# Nanobody changes against a hemerythrin-like metal-binding protein

The target is a hemerythrin-like metal-binding protein from Desulfuromonadales.

Target sequence: MSLMEWDGTYSIGIKELDDHHQHLFMLINRAFDGYNRGMGDAAVKKLLDELLEYATYHFSAEEMRMGEDAYPGIEEHYRQHKLFVNKVAELMELYKAVGSSILTSTLMFMNTWLTRHILQHDREYARYCLEQPTAPKRPTATA

Starting nanobody, numbered sequentially along the chain: DVQLVESGGGLVQPGGSLRLSCAASESIFSSNAMAWYRQGPGEQRELVAVIGRGGQTLYADSVKGRFTISRDNAKNMVYLLMSNLRPEDTAVYYCNRLYGDPWGQGTQVTVSS

Predicted structure:
Amino acid sequence: MSLMEWDGTYSIGIKELDDHHQHLFMLINRAFDGYNRGMGDAAVKKLLDELLEYATYHFSAEEMRMGEDAYPGIEEHYRQHKLFVNKVAELMELYKAVGSSILTSTLMFMNTWLTRHILQHDREYARYCLEQPTAPKRPTATA
Amino acid sequence: DVQLVESGGGLVQPGGSLRLSCAASESIFSSNAMAWYRQGPGEQRELVAVIGRGGQTLYADSVKGRFTISRDNAKNMVYLLMSNLRPEDTAVYYCNRLYGDPWGQGTQVTVSS
């Protein structure tokens, strides 16, 4: 049984981002399953590193799309993404001093944060994309 | 100290090409995705291209097909090959790890006839 199972209620309606979110859910579930099955700390840490790497890939793609759409919320998204990445890196660095309990804390932080971000903030962006004015396209006339 | 040194900028005609280079300290480079950003006059810095530790890439739509990011892990170098340059590509270009601080001085690219 997975920690978080993807279904249509998580879709925001943007295929590229929905594909990323599904992959994030899969990575979270692999890390959770590995922890529960008693995989060694090195294997769990590797799964968390993979999850972080994919999350930063997803954030980059999201920010590029928001920039192209002139989304007003892009600065807040960037700030939140930066705080998440730096917090996870900090927690993973503490592993060297604290030991295996930090891996569990890191996984739970990542799961909670990513789930909330997708269901609230990414959905807000998708709503902005759908609510764009129906006015004719605005040609950029250059002289 | 953190060392990010961008170079390779200059004045070029529309349609021209430039290759930017970024020397990064090993501590910045070896464990991180690296990126190029640019900042035009009076604009905020924007993400242009990303290259992961394993070489996977991501590009902004505005540069897709014209710019190529690459990395040389043995030399701790990141490159941005810019082709078919346009006036709107005029900016100071910066490299960094994703979500990194601090920043280098950048390198100026000016596309003008």

All structures and binding outcomes here are predicted by computation, not measured.

## Glutamine 56 to methionine and tyrosine 59 to phenylalanine

Per the model, changing the binder's glutamine 56 to methionine and tyrosine 59 to phenylalanine probably boosts affinity over the starting design. Both sit in CDR2. Gln56 only grazes target Glu53, whereas Met56 rests against target Tyr57, whose ring suits a flexible, nonpolar partner. Position 59 skims target Met64 either way. Methionine seems the likelier contributor, but neither change is tested alone. This mutant becomes the reference, the best design so far, on which new changes are made.

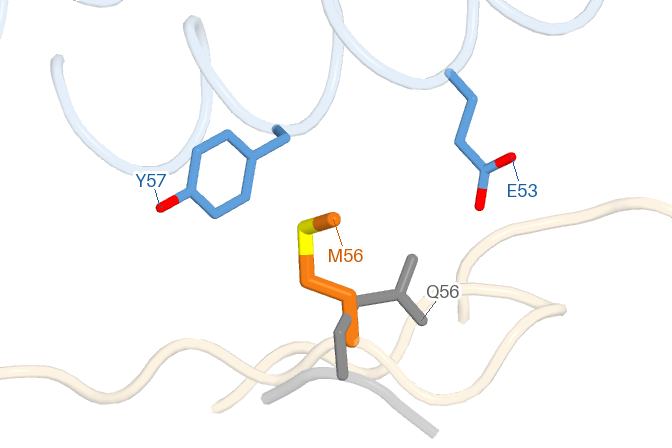
Glutamine 56 to methionine, with the old side chain gray, the new one orange, and target Glu53 and Tyr57 blue. The close-ups each come from a single predicted structure, whose polar contacts are dashed; some don't hold up in repeat predictions, and the text doesn't count them.

## Leucine 98 to arginine

After changing leucine 98 to arginine, the binder is predicted to hold the target more tightly than the reference does. Leu98, in CDR3, hardly reaches target Thr56 and Ser60. Arg98 lies against Thr56, hydrogen-bonds to Ser60 and forms a salt bridge with target Glu63, so a long cation seems to suit this polar, acidic patch. Binder Gly54 also gains a backbone hydrogen bond to target Glu53, and binder Met56 meets target Tyr54. The change is kept.

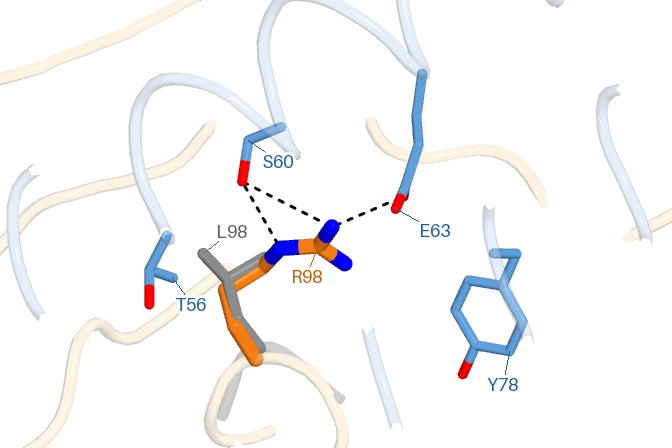
Leucine 98 to arginine, with target Thr56, Ser60, Glu63 and Tyr78.

## Leucine 58 to valine

The binder bearing leucine 58 to valine is expected to stick about as well as the reference. Leu58, in CDR2, covers target Tyr57, Ser60, Ala61 and Met64. The shorter valine gives up Ser60, but binder Val50 picks it up, perhaps compensating. Leucine stays.

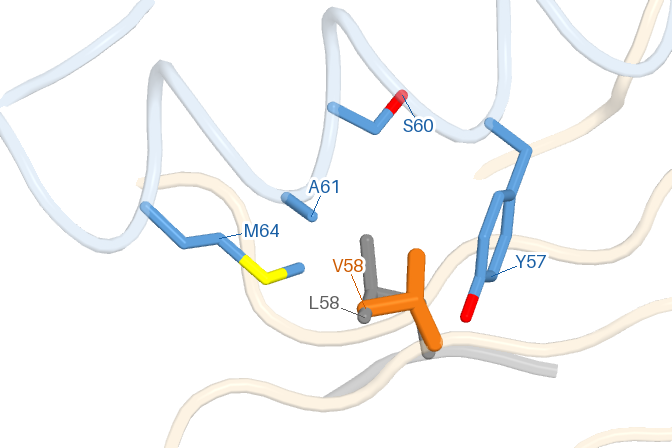
Leucine 58 to valine, with target Tyr57, Ser60, Ala61 and Met64.

## Arginine 97 to alanine and tyrosine 99 to methionine

The mutant with arginine 97 to alanine and tyrosine 99 to methionine binds far worse in the prediction. In CDR3, Ala97 loses arginine's hydrogen bond to target Asn86. Met99 still nestles among target Phe59, Tyr78, His81, Lys82 and Val85, but lacks tyrosine's packing and hydrogen bond with target Glu63. Binder Met56 also leaves target Tyr54. The lost polar bonds are plausible causes, though this mutant cannot divide the blame. Both changes are dropped.

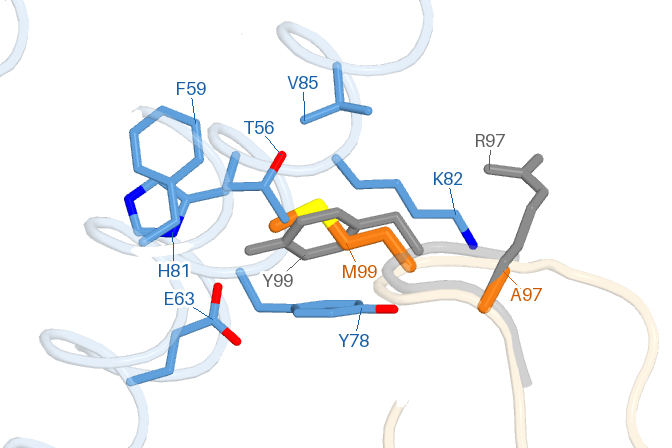
Arginine 97 to alanine and tyrosine 99 to methionine, with target Phe59, Glu63, Tyr78, His81, Lys82 and Val85.

## Arginine 97 to asparagine

Changing arginine 97 to asparagine appears to impair modelled binding. Like alanine, asparagine loses the bond to target Asn86 and finds no lasting partner. Polarity alone seems insufficient without arginine's reach or charge, and Arg97 stays.

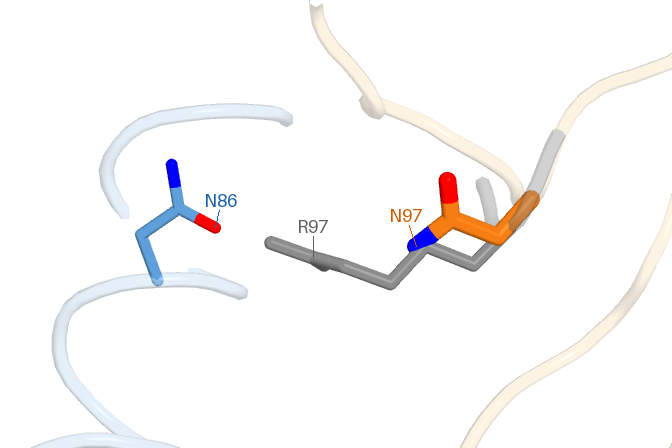
Arginine 97 to asparagine, with target Asn86.

## Threonine 57 to serine

The predicted affinity of the threonine 57 to serine mutant comes out about even with the reference. Either CDR2 residue only brushes target Tyr57, so threonine's extra methyl group probably adds little. The reference is unchanged.

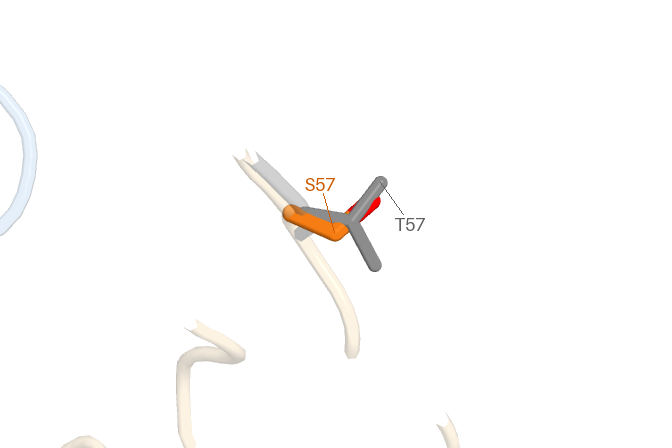
Threonine 57 to serine, with no target residue near enough to draw.

## Arginine 53 to asparagine

Per the model, arginine 53 to asparagine probably does not alter affinity. In the reference, this CDR2 residue hydrogen-bonds to target Glu53 through its backbone, which asparagine does too. The change is not kept.

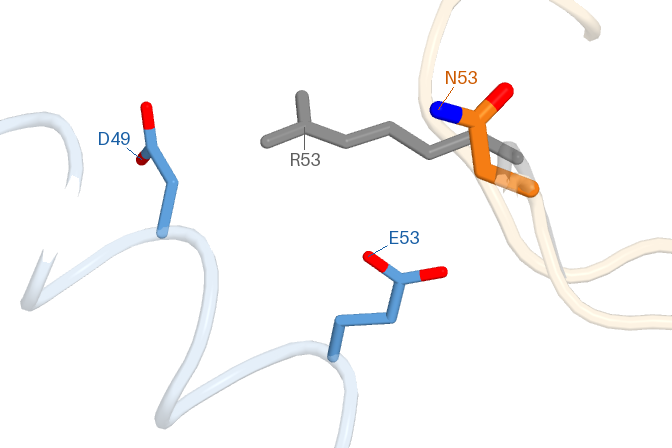
Arginine 53 to asparagine, with target Asp49 and Glu53.

## Leucine 58 to tyrosine and phenylalanine 59 to glycine

After changing leucine 58 to tyrosine and phenylalanine 59 to glycine, the binder is predicted to hold on more loosely than the reference. Tyr58 reaches target Glu16 with a hydrogen bond and cedes target Ser60 to binder Val50. Gly59, like phenylalanine, scarcely meets target Met64. These contacts do not explain the decline, though tyrosine's bulk or glycine's flexibility might. Neither is carried forward.

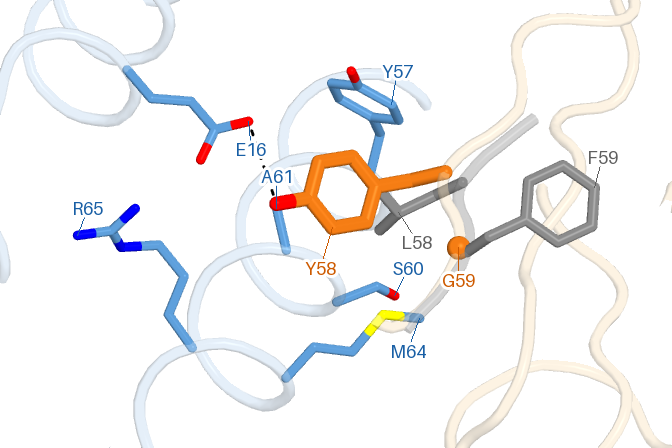
Leucine 58 to tyrosine and phenylalanine 59 to glycine, with target Glu16, Tyr57, Ser60, Ala61, Met64 and Arg65.

## Glycine 52 to lysine and arginine 98 to histidine

The binder bearing glycine 52 to lysine and arginine 98 to histidine is expected to stick worse than the reference. Lys52, in CDR2, turns a faint contact with target Glu53 into a salt bridge. The shorter, mostly neutral His98 loses the bonds to target Ser60 and Glu63.

The whole binder also shifts, losing its backbone bonds to target Glu53 and its contact with target Tyr54. Framework Tyr37 now meets target Tyr78, and framework Arg38 presses against the like-charged target Arg138. With so much moving, neither change can be singled out, and both are dropped.

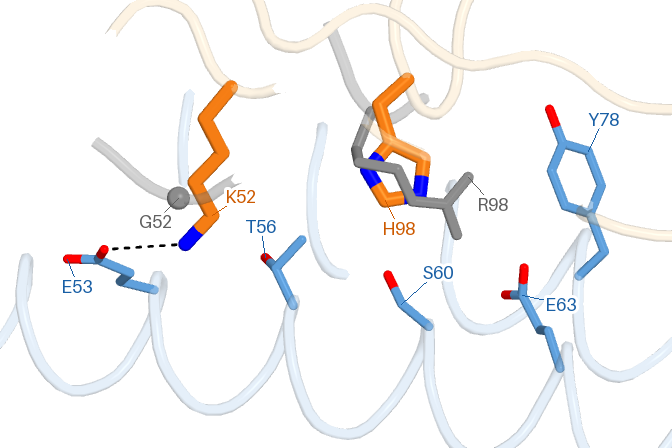
Glycine 52 to lysine and arginine 98 to histidine, with target Glu53, Thr56, Ser60, Glu63 and Tyr78.

## Glycine 54 to alanine

The glycine 54 to alanine mutant is computed to bind about as well as the reference. This CDR2 position loses its backbone hydrogen bond to target Glu53, suggesting that the bond is dispensable. Glycine stays.

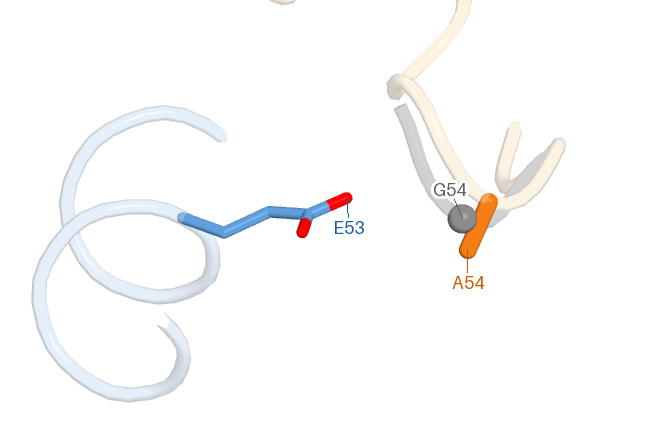
Glycine 54 to alanine, with target Glu53.

## Aspartate 101 to glutamine

Changing aspartate 101 to glutamine appears to have little effect on predicted binding. The CDR3 salt bridge to target Lys82 fades to a glancing contact. Such charge pairs can be worth little when water competes for both partners, which may apply here. Aspartate stays.

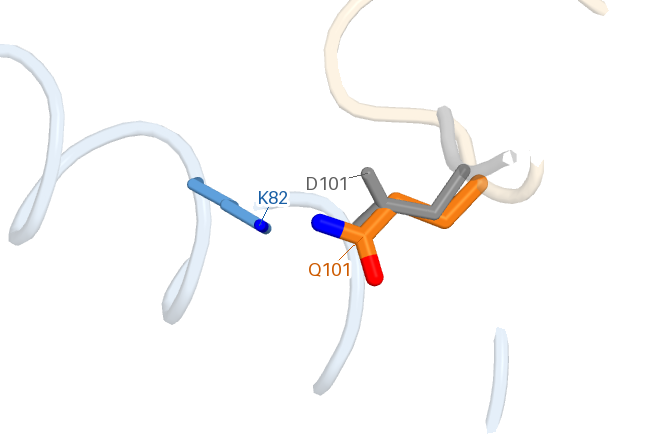
Aspartate 101 to glutamine, with target Lys82.

## Glycine 52 to arginine

The computed affinity of the glycine 52 to arginine mutant comes out ahead of the reference. Where glycine hardly meets target Glu53, arginine forms a salt bridge with it and lies across Glu53, Tyr54 and Tyr57 of the target. Its flat, charged tip plausibly suits an acid flanked by aromatic rings.

Binder Tyr99 takes over target Thr56 from binder Arg98, while binder Gly54 and Met56 release target Glu53 and Tyr54, respectively. This mutant becomes the reference.

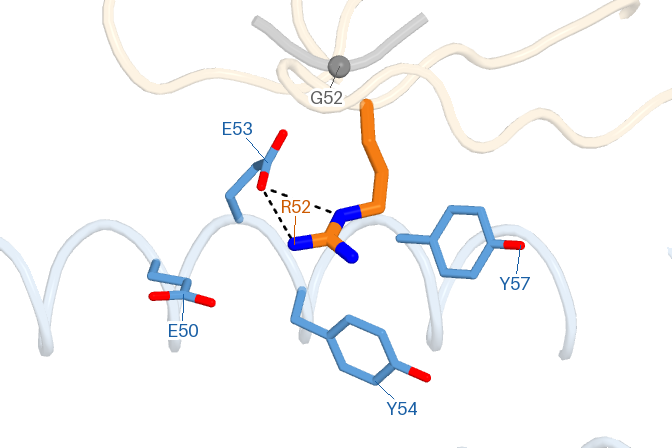
Glycine 52 to arginine, with target Glu50, Glu53, Tyr54 and Tyr57.

## Arginine 52 to lysine

Per the model, arginine 52 to lysine probably lowers affinity sharply. Lysine keeps the salt bridge to target Glu53 and the contact with target Tyr57, but misses target Tyr54. Positive charge therefore seems insufficient, and arginine's broad guanidinium group may matter, although the drop is large for so small a difference in contacts. Arg52 stays.

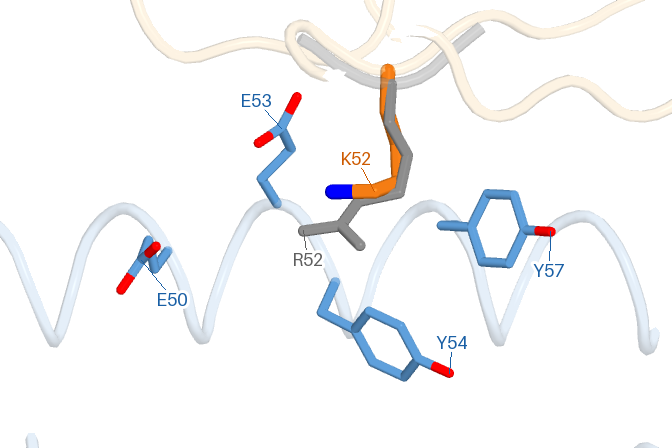
Arginine 52 to lysine, with target Glu50, Glu53, Tyr54 and Tyr57.

## Serine 31 to histidine and leucine 58 to lysine

After changing serine 31 to histidine and leucine 58 to lysine, the binder is predicted to hold on about as tightly as the reference. His31, in CDR1, firms up a marginal contact with target Asp49. Lys58 trades target Ser60 for a salt bridge with target Glu16 while retaining leucine's other partners. Binder Val50 settles against target Tyr57 and Ser60, and binder Thr57 gains a backbone hydrogen bond to that tyrosine. The added contacts bring no evident net gain, and neither change is kept.

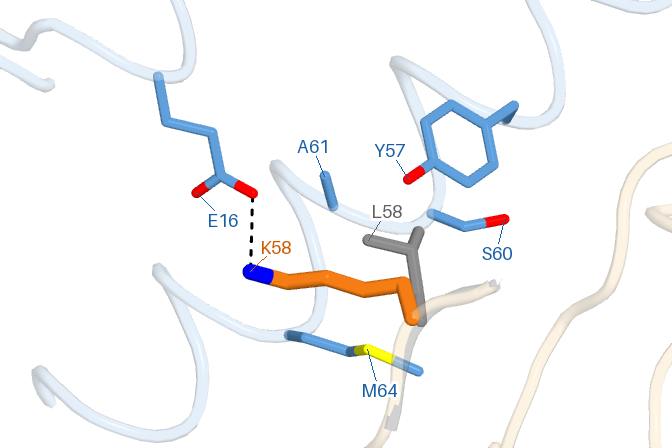
Leucine 58 to lysine, with target Glu16, Tyr57, Ser60, Ala61 and Met64.

## Valine 50 to asparagine

The binder bearing valine 50 to asparagine is expected to stick far worse than the reference. Val50, in CDR2, lightly touches target Ser60 and Met64. Asn50 hydrogen-bonds to Ser60, and both it and binder Arg98 press against that serine. These gains do not explain the loss. Possibly, burying a polar amide costs more than the new bond repays. Valine stays.

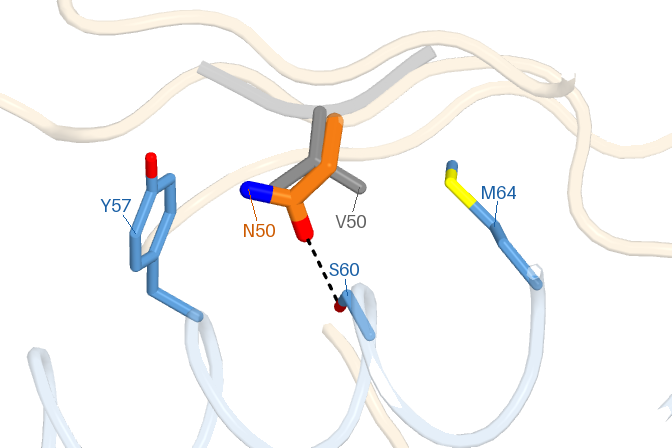
Valine 50 to asparagine, with target Tyr57, Ser60 and Met64.

## The resulting design and what the predictions favor

The best design carries glutamine 56 to methionine, tyrosine 59 to phenylalanine, leucine 98 to arginine and glycine 52 to arginine. It is predicted to bind far better than the start, with a confidently modelled interface.

Final sequence: DVQLVESGGGLVQPGGSLRLSCAASESIFSSNAMAWYRQGPGEQRELVAVIRRGGMTLFADSVKGRFTISRDNAKNMVYLLMSNLRPEDTAVYYCNRRYGDPWGQGTQVTVSS

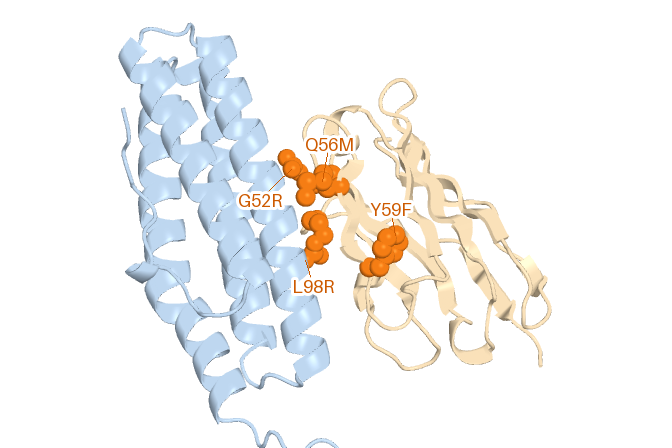
The final complex, with the target pale blue, the binder pale orange and the side chains that differ from the start as orange spheres.

On this helical, acidic surface, the predictions favor arginine at binder position 52, against target Glu53, Tyr54 and Tyr57, and at 98, against target Ser60 and Glu63. Binder Tyr99 supplies broad aromatic packing and another bond to Glu63, though it is never changed alone. Binder Leu47, Met56 and Leu58 provide nonpolar cover along the target's Tyr57 to Met64 stretch, with valine also tolerated at 58. The substitutions tried at binder positions 53, 54, 57 and 101 make little difference.

The predictions argue against lysine at binder position 52 and asparagine at 50 or 97, as well as the pairs Ala97 with Met99, Tyr58 with Gly59, and Lys52 with His98. They favor side chains that match both the shape and the charge of their patch, since an extra hydrogen bond or salt bridge alone does not reliably help.